# Substitutions in a minibinder against a chemotaxis signalling protein

The target is a methyl-accepting chemotaxis protein (MCP) signalling domain-containing protein from Bacillales.

Target sequence: MANDTVNEVVKPQLHPVVETMIQLAPALAEVFPDDVTIGVSDVTTLWLSVPGKTFSLGLQPGYRLTPGDGMYEVVDQGRATRTFVPESVFGVPMMANSIPLCDEQGNIVGAMGVGISMQRYNHLFEVASTLSSAVEQISATVEEVAGSINVLADNMSDISHQSDEVLKSMKDIRKISERVKEISNNSRILGLNASIEASRSSEAGKGFAVIAREVRKLADDAKRQTEIISGTVDEVERLLKRLAESILVVNRETESQSAATEELASTIQEISQSAVALAKYAESIVSGDGGQNES

Starting binder sequence: GIYELQKLLIKALRAIRRMVKGEGFEPRDIREGRRQLQALRREAERQLREAGGNKQQAKLARMFLKLYEALKKVYEQKI

Backbone model:
Amino acid sequence: MANDTVNEVVKPQLHPVVETMIQLAPALAEVFPDDVTIGVSDVTTLWLSVPGKTFSLGLQPGYRLTPGDGMYEVVDQGRATRTFVPESVFGVPMMANSIPLCDEQGNIVGAMGVGISMQRYNHLFEVASTLSSAVEQISATVEEVAGSINVLADNMSDISHQSDEVLKSMKDIRKISERVKEISNNSRILGLNASIEASRSSEAGKGFAVIAREVRKLADDAKRQTEIISGTVDEVERLLKRLAESILVVNRETESQSAATEELASTIQEISQSAVALAKYAESIVSGDGGQNES
Amino acid sequence: GIYELQKLLIKALRAIRRMVKGEGFEPRDIREGRRQLQALRREAERQLREAGGNKQQAKLARMFLKLYEALKKVYEQKI
């Protein structure tokens, strides 16, 4: 025989209303659209706790009703209650709706409670808060990127303008070089004529011949320098053409970046609105109305 | 360039937008969003290494790494 020191909670014969609710509660929990826990008690003692799909209170049959558990208040006060049950009571913060179970005479014979976990609500609020913080950081970055894109576009415009000024200067240098070439050709002819005249003279013409030959040499040297100048101008113009092509590439990329910045701004605004909606949805879960007026 | 970082960020944000709006999504959509976020991190780190002495490029790459950290927290909440 079991010893006297080991006494189990003996389940009394329960009122038929309480027994009926115990039999029905698991099916009710399954058909509820929300994730709920259901408890059924007599006037002193919980005899059934149906766990929710995602949480459990860990209650066993024989739990004595205690102030603050939601069902105690129903039995004590005799009316339906809506009670926040703190985490300290069952280890899960919960909102419970409870009603009395009554006999045909209206006497209270027990209670039934339906609870929803506040942890899901808190999780959804944390998600919304984290999302709002991320949106603020992304918005600041998008504005900085937009500013950088504008600066880049302005710089490309300035570089293009400077390139046009250099091109204009190259055209002027080419004109000057062609005029120097003409002067060199004329000087060469003058030097040639002077050399011819010096060859017709006696000893006095020898000094003149040296000068005439030097003039022709200087003319040839000047002409060669104009050819070097022309080659340099050609090279600078080629570099400016390559620069113009690079500016076009940067401008096209800048346009793509600007379009992506606008899309980022639009997407961020939509996410911000959705974060507000998520917070409101989480709040509606606690209220149990799931689709009524926004609060 | 920066355009690559912008494209990766847009894709990561679109995945979050779908999840937050309550549109149906599968676990594969969450994995795709995380993949895009990791791609953002890798590209930003690559651009930071390639910046050399270019302070503007390094600043922008670091800004996108900060965005990576912020979005990582969102995905850790298991939307």

All structures and effects on binding described here are predicted by computation, and none has been measured.

## Trial 1: p.Lys78Leu

The substitution p.Lys78Leu, at the end of the binder's third helix, is predicted to be strongly advantageous relative to the starting design. Lysine only grazes target His123, whereas leucine rests against target Val127. A nonpolar side chain probably suits that valine better than a charged one does.

The neighbors also adjust: binder Gln77 and Ile79 leave target Val127, Gln77 gains a hydrogen bond to target Thr130, and binder Lys73 meets the same threonine. This variant becomes the reference, the best design so far and the basis for comparison.

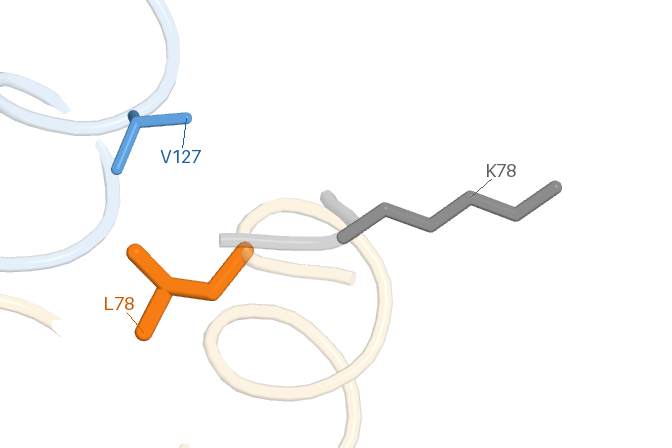
The p.Lys78Leu substitution beside target Val127, with the old side chain in gray, the new one in orange and the target in blue. In every panel, a dashed line is a polar contact in that particular model; the text counts only contacts that most of the models share.

## Trial 2: p.Ile2Asn

At the start of the first helix, p.Ile2Asn is expected to reduce affinity sharply. Isoleucine makes a hydrophobic contact with target Val145. With asparagine, the binder cannot be placed reliably, so there are no new contacts to interpret. Losing the nonpolar partner for that valine is a plausible cause, and the reference keeps Ile2.

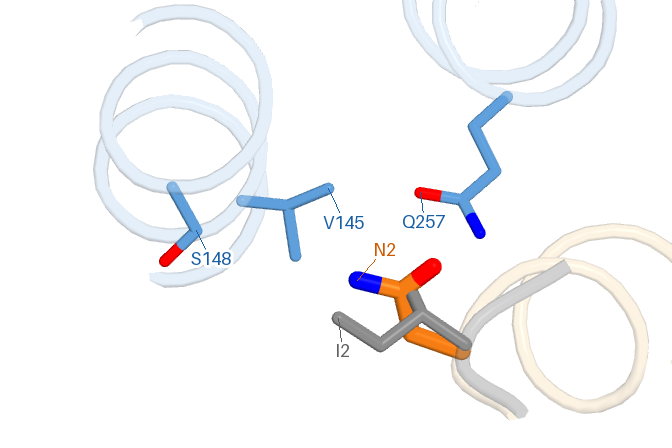
The site of p.Ile2Asn, with target Val145, Ser148 and Gln257.

## Trial 3: p.Leu67Asn

In the third helix, p.Leu67Asn is predicted to stabilize the complex. Leucine lies against target Gln137, Ile138 and Thr141. Asparagine gives up the glutamine, stays against the isoleucine and forms a hydrogen bond with the threonine. Binder Leu9 and Leu71 also gain contact with target Ile138, and binder Met63 with target Ala140.

This patch is partly polar, so an amide may suit it by pairing with the threonine, although the surrounding changes in packing could also contribute. The reference now carries p.Leu67Asn + p.Lys78Leu.

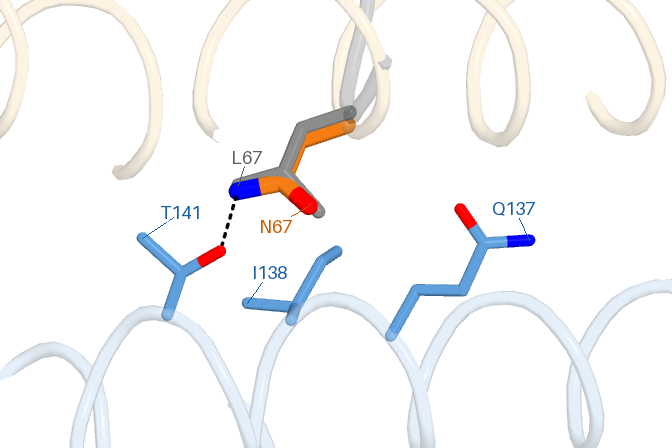
The p.Leu67Asn substitution among target Gln137, Ile138 and Thr141.

## Trial 4: p.Ala70Tyr

One turn farther along the third helix, p.Ala70Tyr is predicted to be tolerated, with no clear gain. Alanine touches target Ala134. Tyrosine keeps that contact and extends to target Ser133 and Gln137, while binder Lys66 also reaches that glutamine. A broader contact is not necessarily a more favorable one, and Ala70 stays.

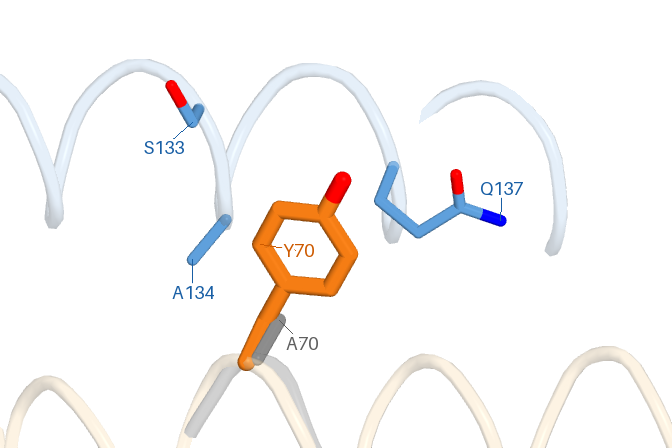
A close view of p.Ala70Tyr with target Ser133, Ala134 and Gln137.

## Trial 5: p.Ala70Lys

The calculation neither favors nor disfavors p.Ala70Lys. Like alanine, lysine touches target Ala134, and it adds contact with target Gln137 and a hydrogen bond to target Ser133. That bond may only repay the cost of displacing water and restraining a flexible side chain. The reference is unchanged.

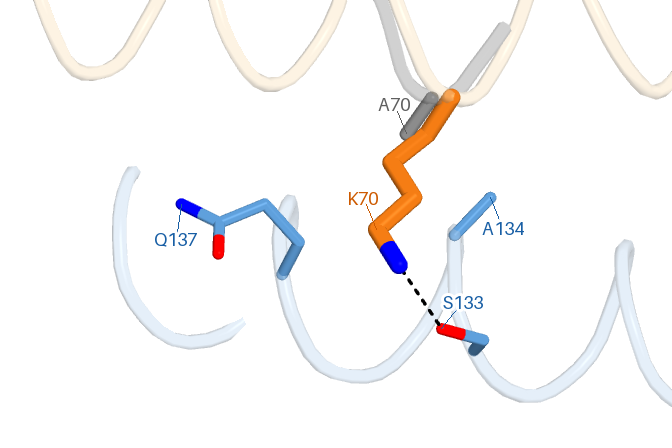
Target Ser133, Ala134 and Gln137 around the binder's p.Ala70Lys substitution.

## Trial 6: p.Arg17His

In the first helix, p.Arg17His is expected to leave affinity about the same. Arginine lies along target Glu270 and Ile271 and forms a salt bridge with the glutamate. Histidine touches both but lacks the bridge, instead hydrogen bonding to target Ser274, while binder Val20 gains contact with target Leu131. These changes may offset one another. Arg17 is retained.

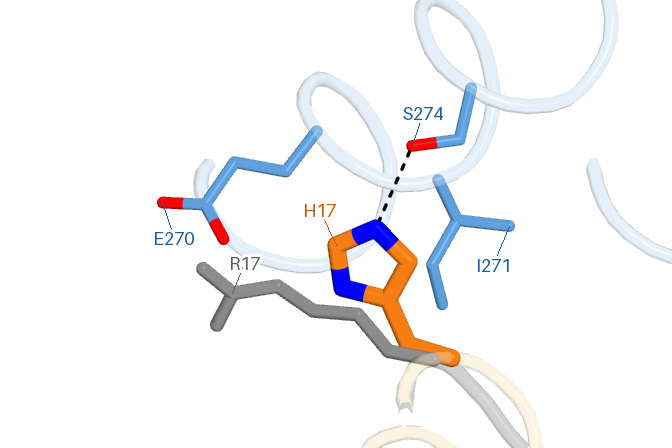
The p.Arg17His substitution near target Glu270, Ile271 and Ser274.

## Trial 7: p.Tyr3Leu

Early in the first helix, p.Tyr3Leu gives a comparable predicted binder. Both side chains touch target Ser256 and Gln257, but leucine trades target Ala260 for Glu253. The aromatic ring appears dispensable here, though replacing it brings no advantage, and the reference keeps Tyr3.

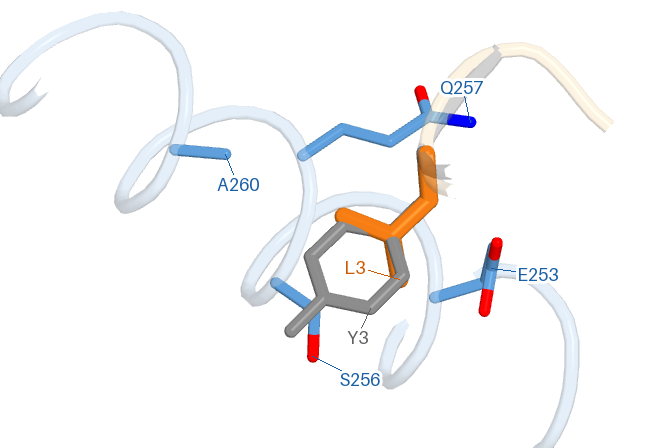
The site of p.Tyr3Leu, with target Glu253, Ser256, Gln257 and Ala260.

## Trial 8: p.Ala70Leu

Back in the third helix, p.Ala70Leu is predicted to be neutral. Leucine preserves alanine's contact with target Ala134 and reaches target Gln137, while binder Gln77 loses its packing against target Thr130. Aromatic, charged and aliphatic replacements all fare like alanine, suggesting that this position has room for bulk but little use for it. Ala70 remains.

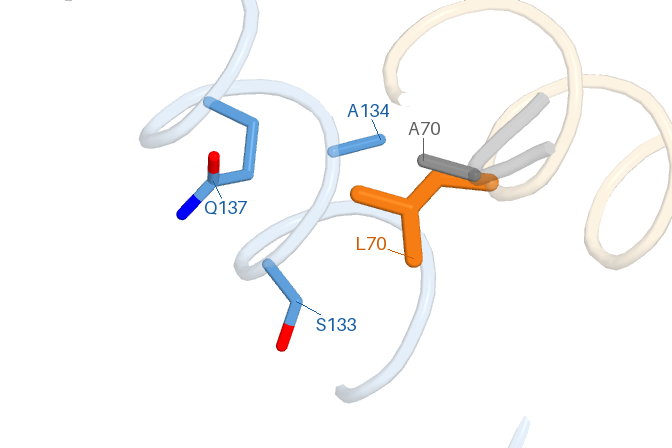
The p.Ala70Leu substitution beside target Ser133, Ala134 and Gln137.

## Trial 9: p.Leu78Ile

Near the binder's C terminus, p.Leu78Ile is predicted neither to stabilize nor to destabilize the complex. Isoleucine meets target Val127 just as leucine does. The two differ in branching but share size and hydrophobicity, which are probably what matters here. The reference retains Leu78.

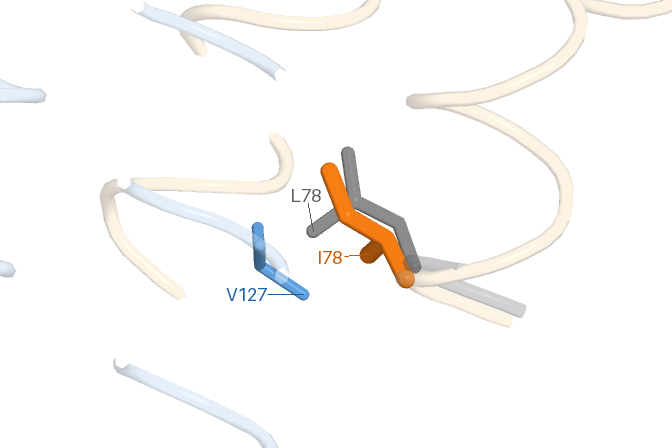
A close view of p.Leu78Ile and target Val127.

## Trial 10: p.Gln77Met

At the adjacent position, p.Gln77Met makes little difference to predicted affinity. Glutamine touches target Thr130 and hydrogen bonds to it. Methionine loses that bond but lies across target Glu126, Val127 and Thr130, and a backbone hydrogen bond with target His123 persists. Farther away, binder Lys7 gains a salt bridge to target Glu263. The added contacts may balance the lost bond, and Gln77 stays.

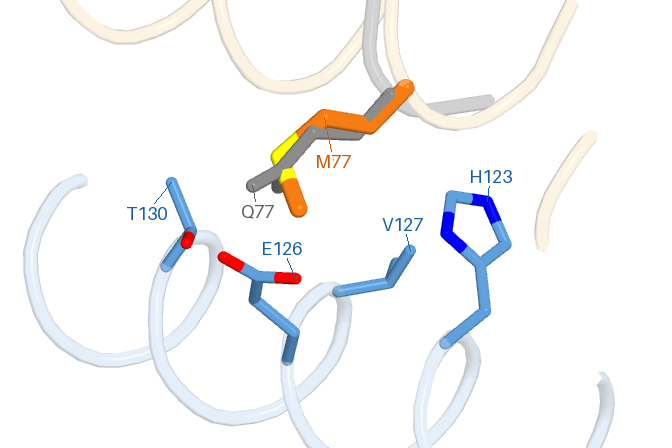
The p.Gln77Met substitution with target His123, Glu126, Val127 and Thr130.

## Trial 11: p.Tyr3Ser

The first-helix substitution p.Tyr3Ser is predicted to be tolerated, without improving on the reference. Serine keeps contact with target Gln257, loses tyrosine's contacts with target Ser256 and Ala260, and hydrogen bonds to target Glu253.

Elsewhere, binder Glu23 gains a salt bridge to target Arg120, while binder Gln6, Lys59 and Met63 lose packing against target Leu264, Glu144 and Ala140, respectively. Position 3 seems not to need a large side chain, but serine is not carried forward.

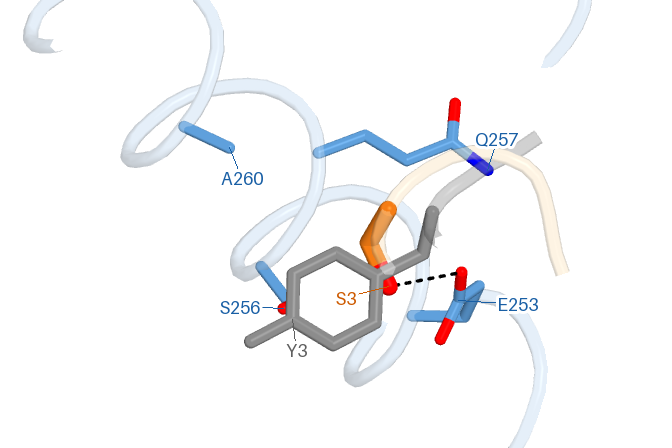
Target Glu253, Ser256, Gln257 and Ala260 around the binder's p.Tyr3Ser substitution.

## Trial 12: p.Gln56Thr

Early in the third helix, p.Gln56Thr is expected to have little effect on affinity. Glutamine hydrogen bonds to target Glu144, whereas the shorter threonine merely brushes target Ser148. The bond may be worth little because water can replace it. The reference keeps Gln56.

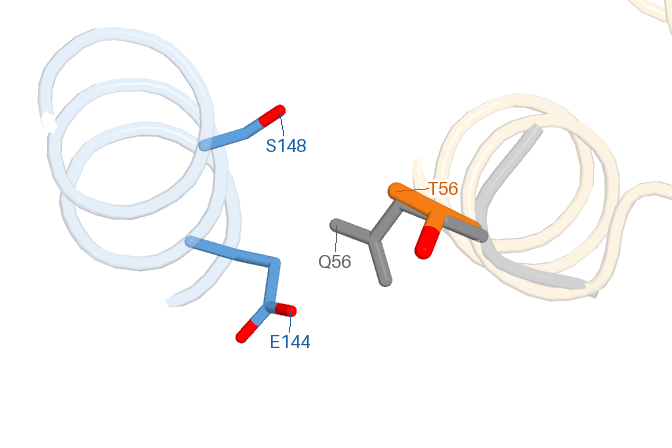
The p.Gln56Thr substitution near target Glu144 and Ser148.

## Trial 13: p.Ile10Val

With p.Ile10Val in the middle of the first helix, predicted stability of the complex is about the same. Valine, a carbon smaller, keeps isoleucine's contacts with target Glu263 and Leu264 but no longer reaches target Ala260.

Binder Arg17 exchanges its salt bridge to target Glu270 for a hydrogen bond to target Ser274. Binder Val20 meets target Leu131 and binder Glu23 pairs with target Arg120, while target Glu144 loses its hydrogen bond with binder Gln56 and its packing with binder Lys59. These scattered shifts offer no single explanation. Ile10 is retained.

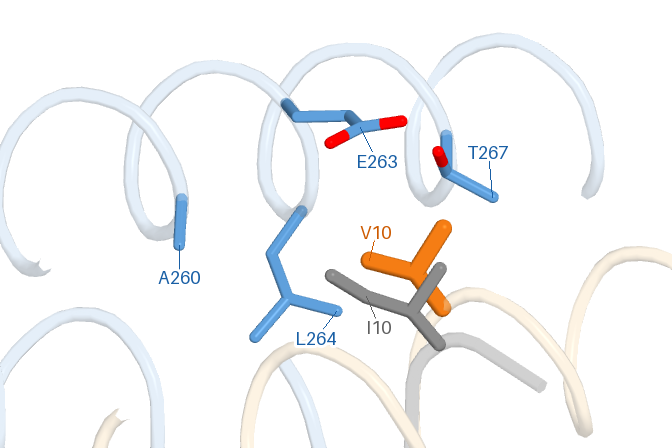
The site of p.Ile10Val, with target Ala260, Glu263, Leu264 and Thr267.

## Trial 14: p.Leu9Asp

Also in the first helix, p.Leu9Asp is predicted to be roughly neutral. Leucine touches target Ile138 and Leu264, and aspartate keeps only the latter. Meanwhile, target Gln137 gains a backbone hydrogen bond with binder Met63, contact with binder Lys66 and a hydrogen bond with binder Asn67.

A charge beside nonpolar residues is usually costly. The new interactions may compensate, but the contacts do not fully explain this tolerance. The reference keeps Leu9.

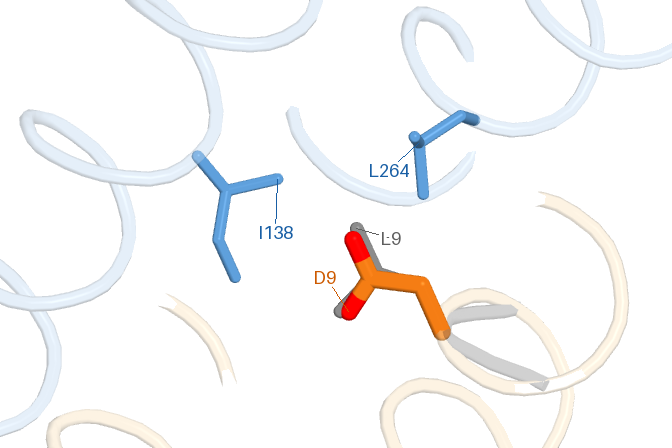
The p.Leu9Asp substitution beside target Ile138 and Leu264.

## The resulting design

The best design overall carries p.Leu67Asn + p.Lys78Leu. It is a far better predicted binder than the starting design, and its interface is modelled with confidence.

Final binder sequence: GIYELQKLLIKALRAIRRMVKGEGFEPRDIREGRRQLQALRREAERQLREAGGNKQQAKLARMFLKNYEALKKVYEQLI

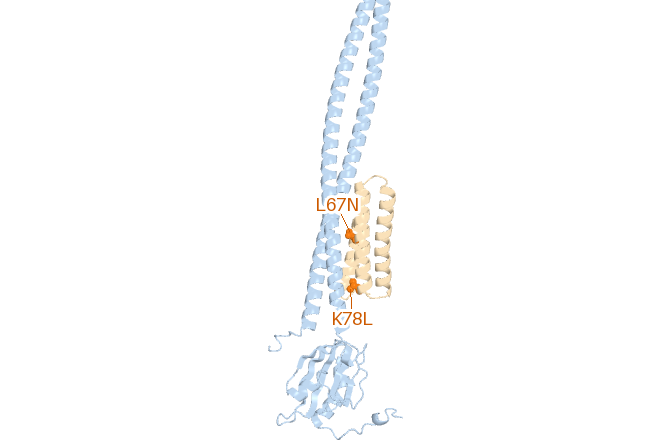
The whole final complex, with the target in pale blue, the binder in pale orange and the side chains from p.Leu67Asn + p.Lys78Leu as orange spheres.

## What this target wants from a binder

The predictions favor a binder whose first and third helices lie along the target's helices, with hydrophobic contacts at both ends: isoleucine at position 2 against target Val145, and leucine or isoleucine at position 78 against target Val127. Between them, at position 67, they prefer asparagine to leucine, probably in part for its hydrogen bond to target Thr141.

In the model, binder Leu13, Met63, Phe64, Leu71 and Val74 supply further nonpolar packing, while binder Gln6 hydrogen bonds to target Gln257 and Thr261, and binder Arg14 pairs with target Glu263. These positions are untested, so their needs are inferred from contacts alone. Binder positions 3, 9, 10, 17, 56, 70 and 77 accept the replacements tried, one at a time, without clear benefit.

The calculations offer no reward for extra bulk at position 70. Above all, they argue against asparagine at position 2 and lysine at position 78, where the target's valines appear to want nonpolar partners.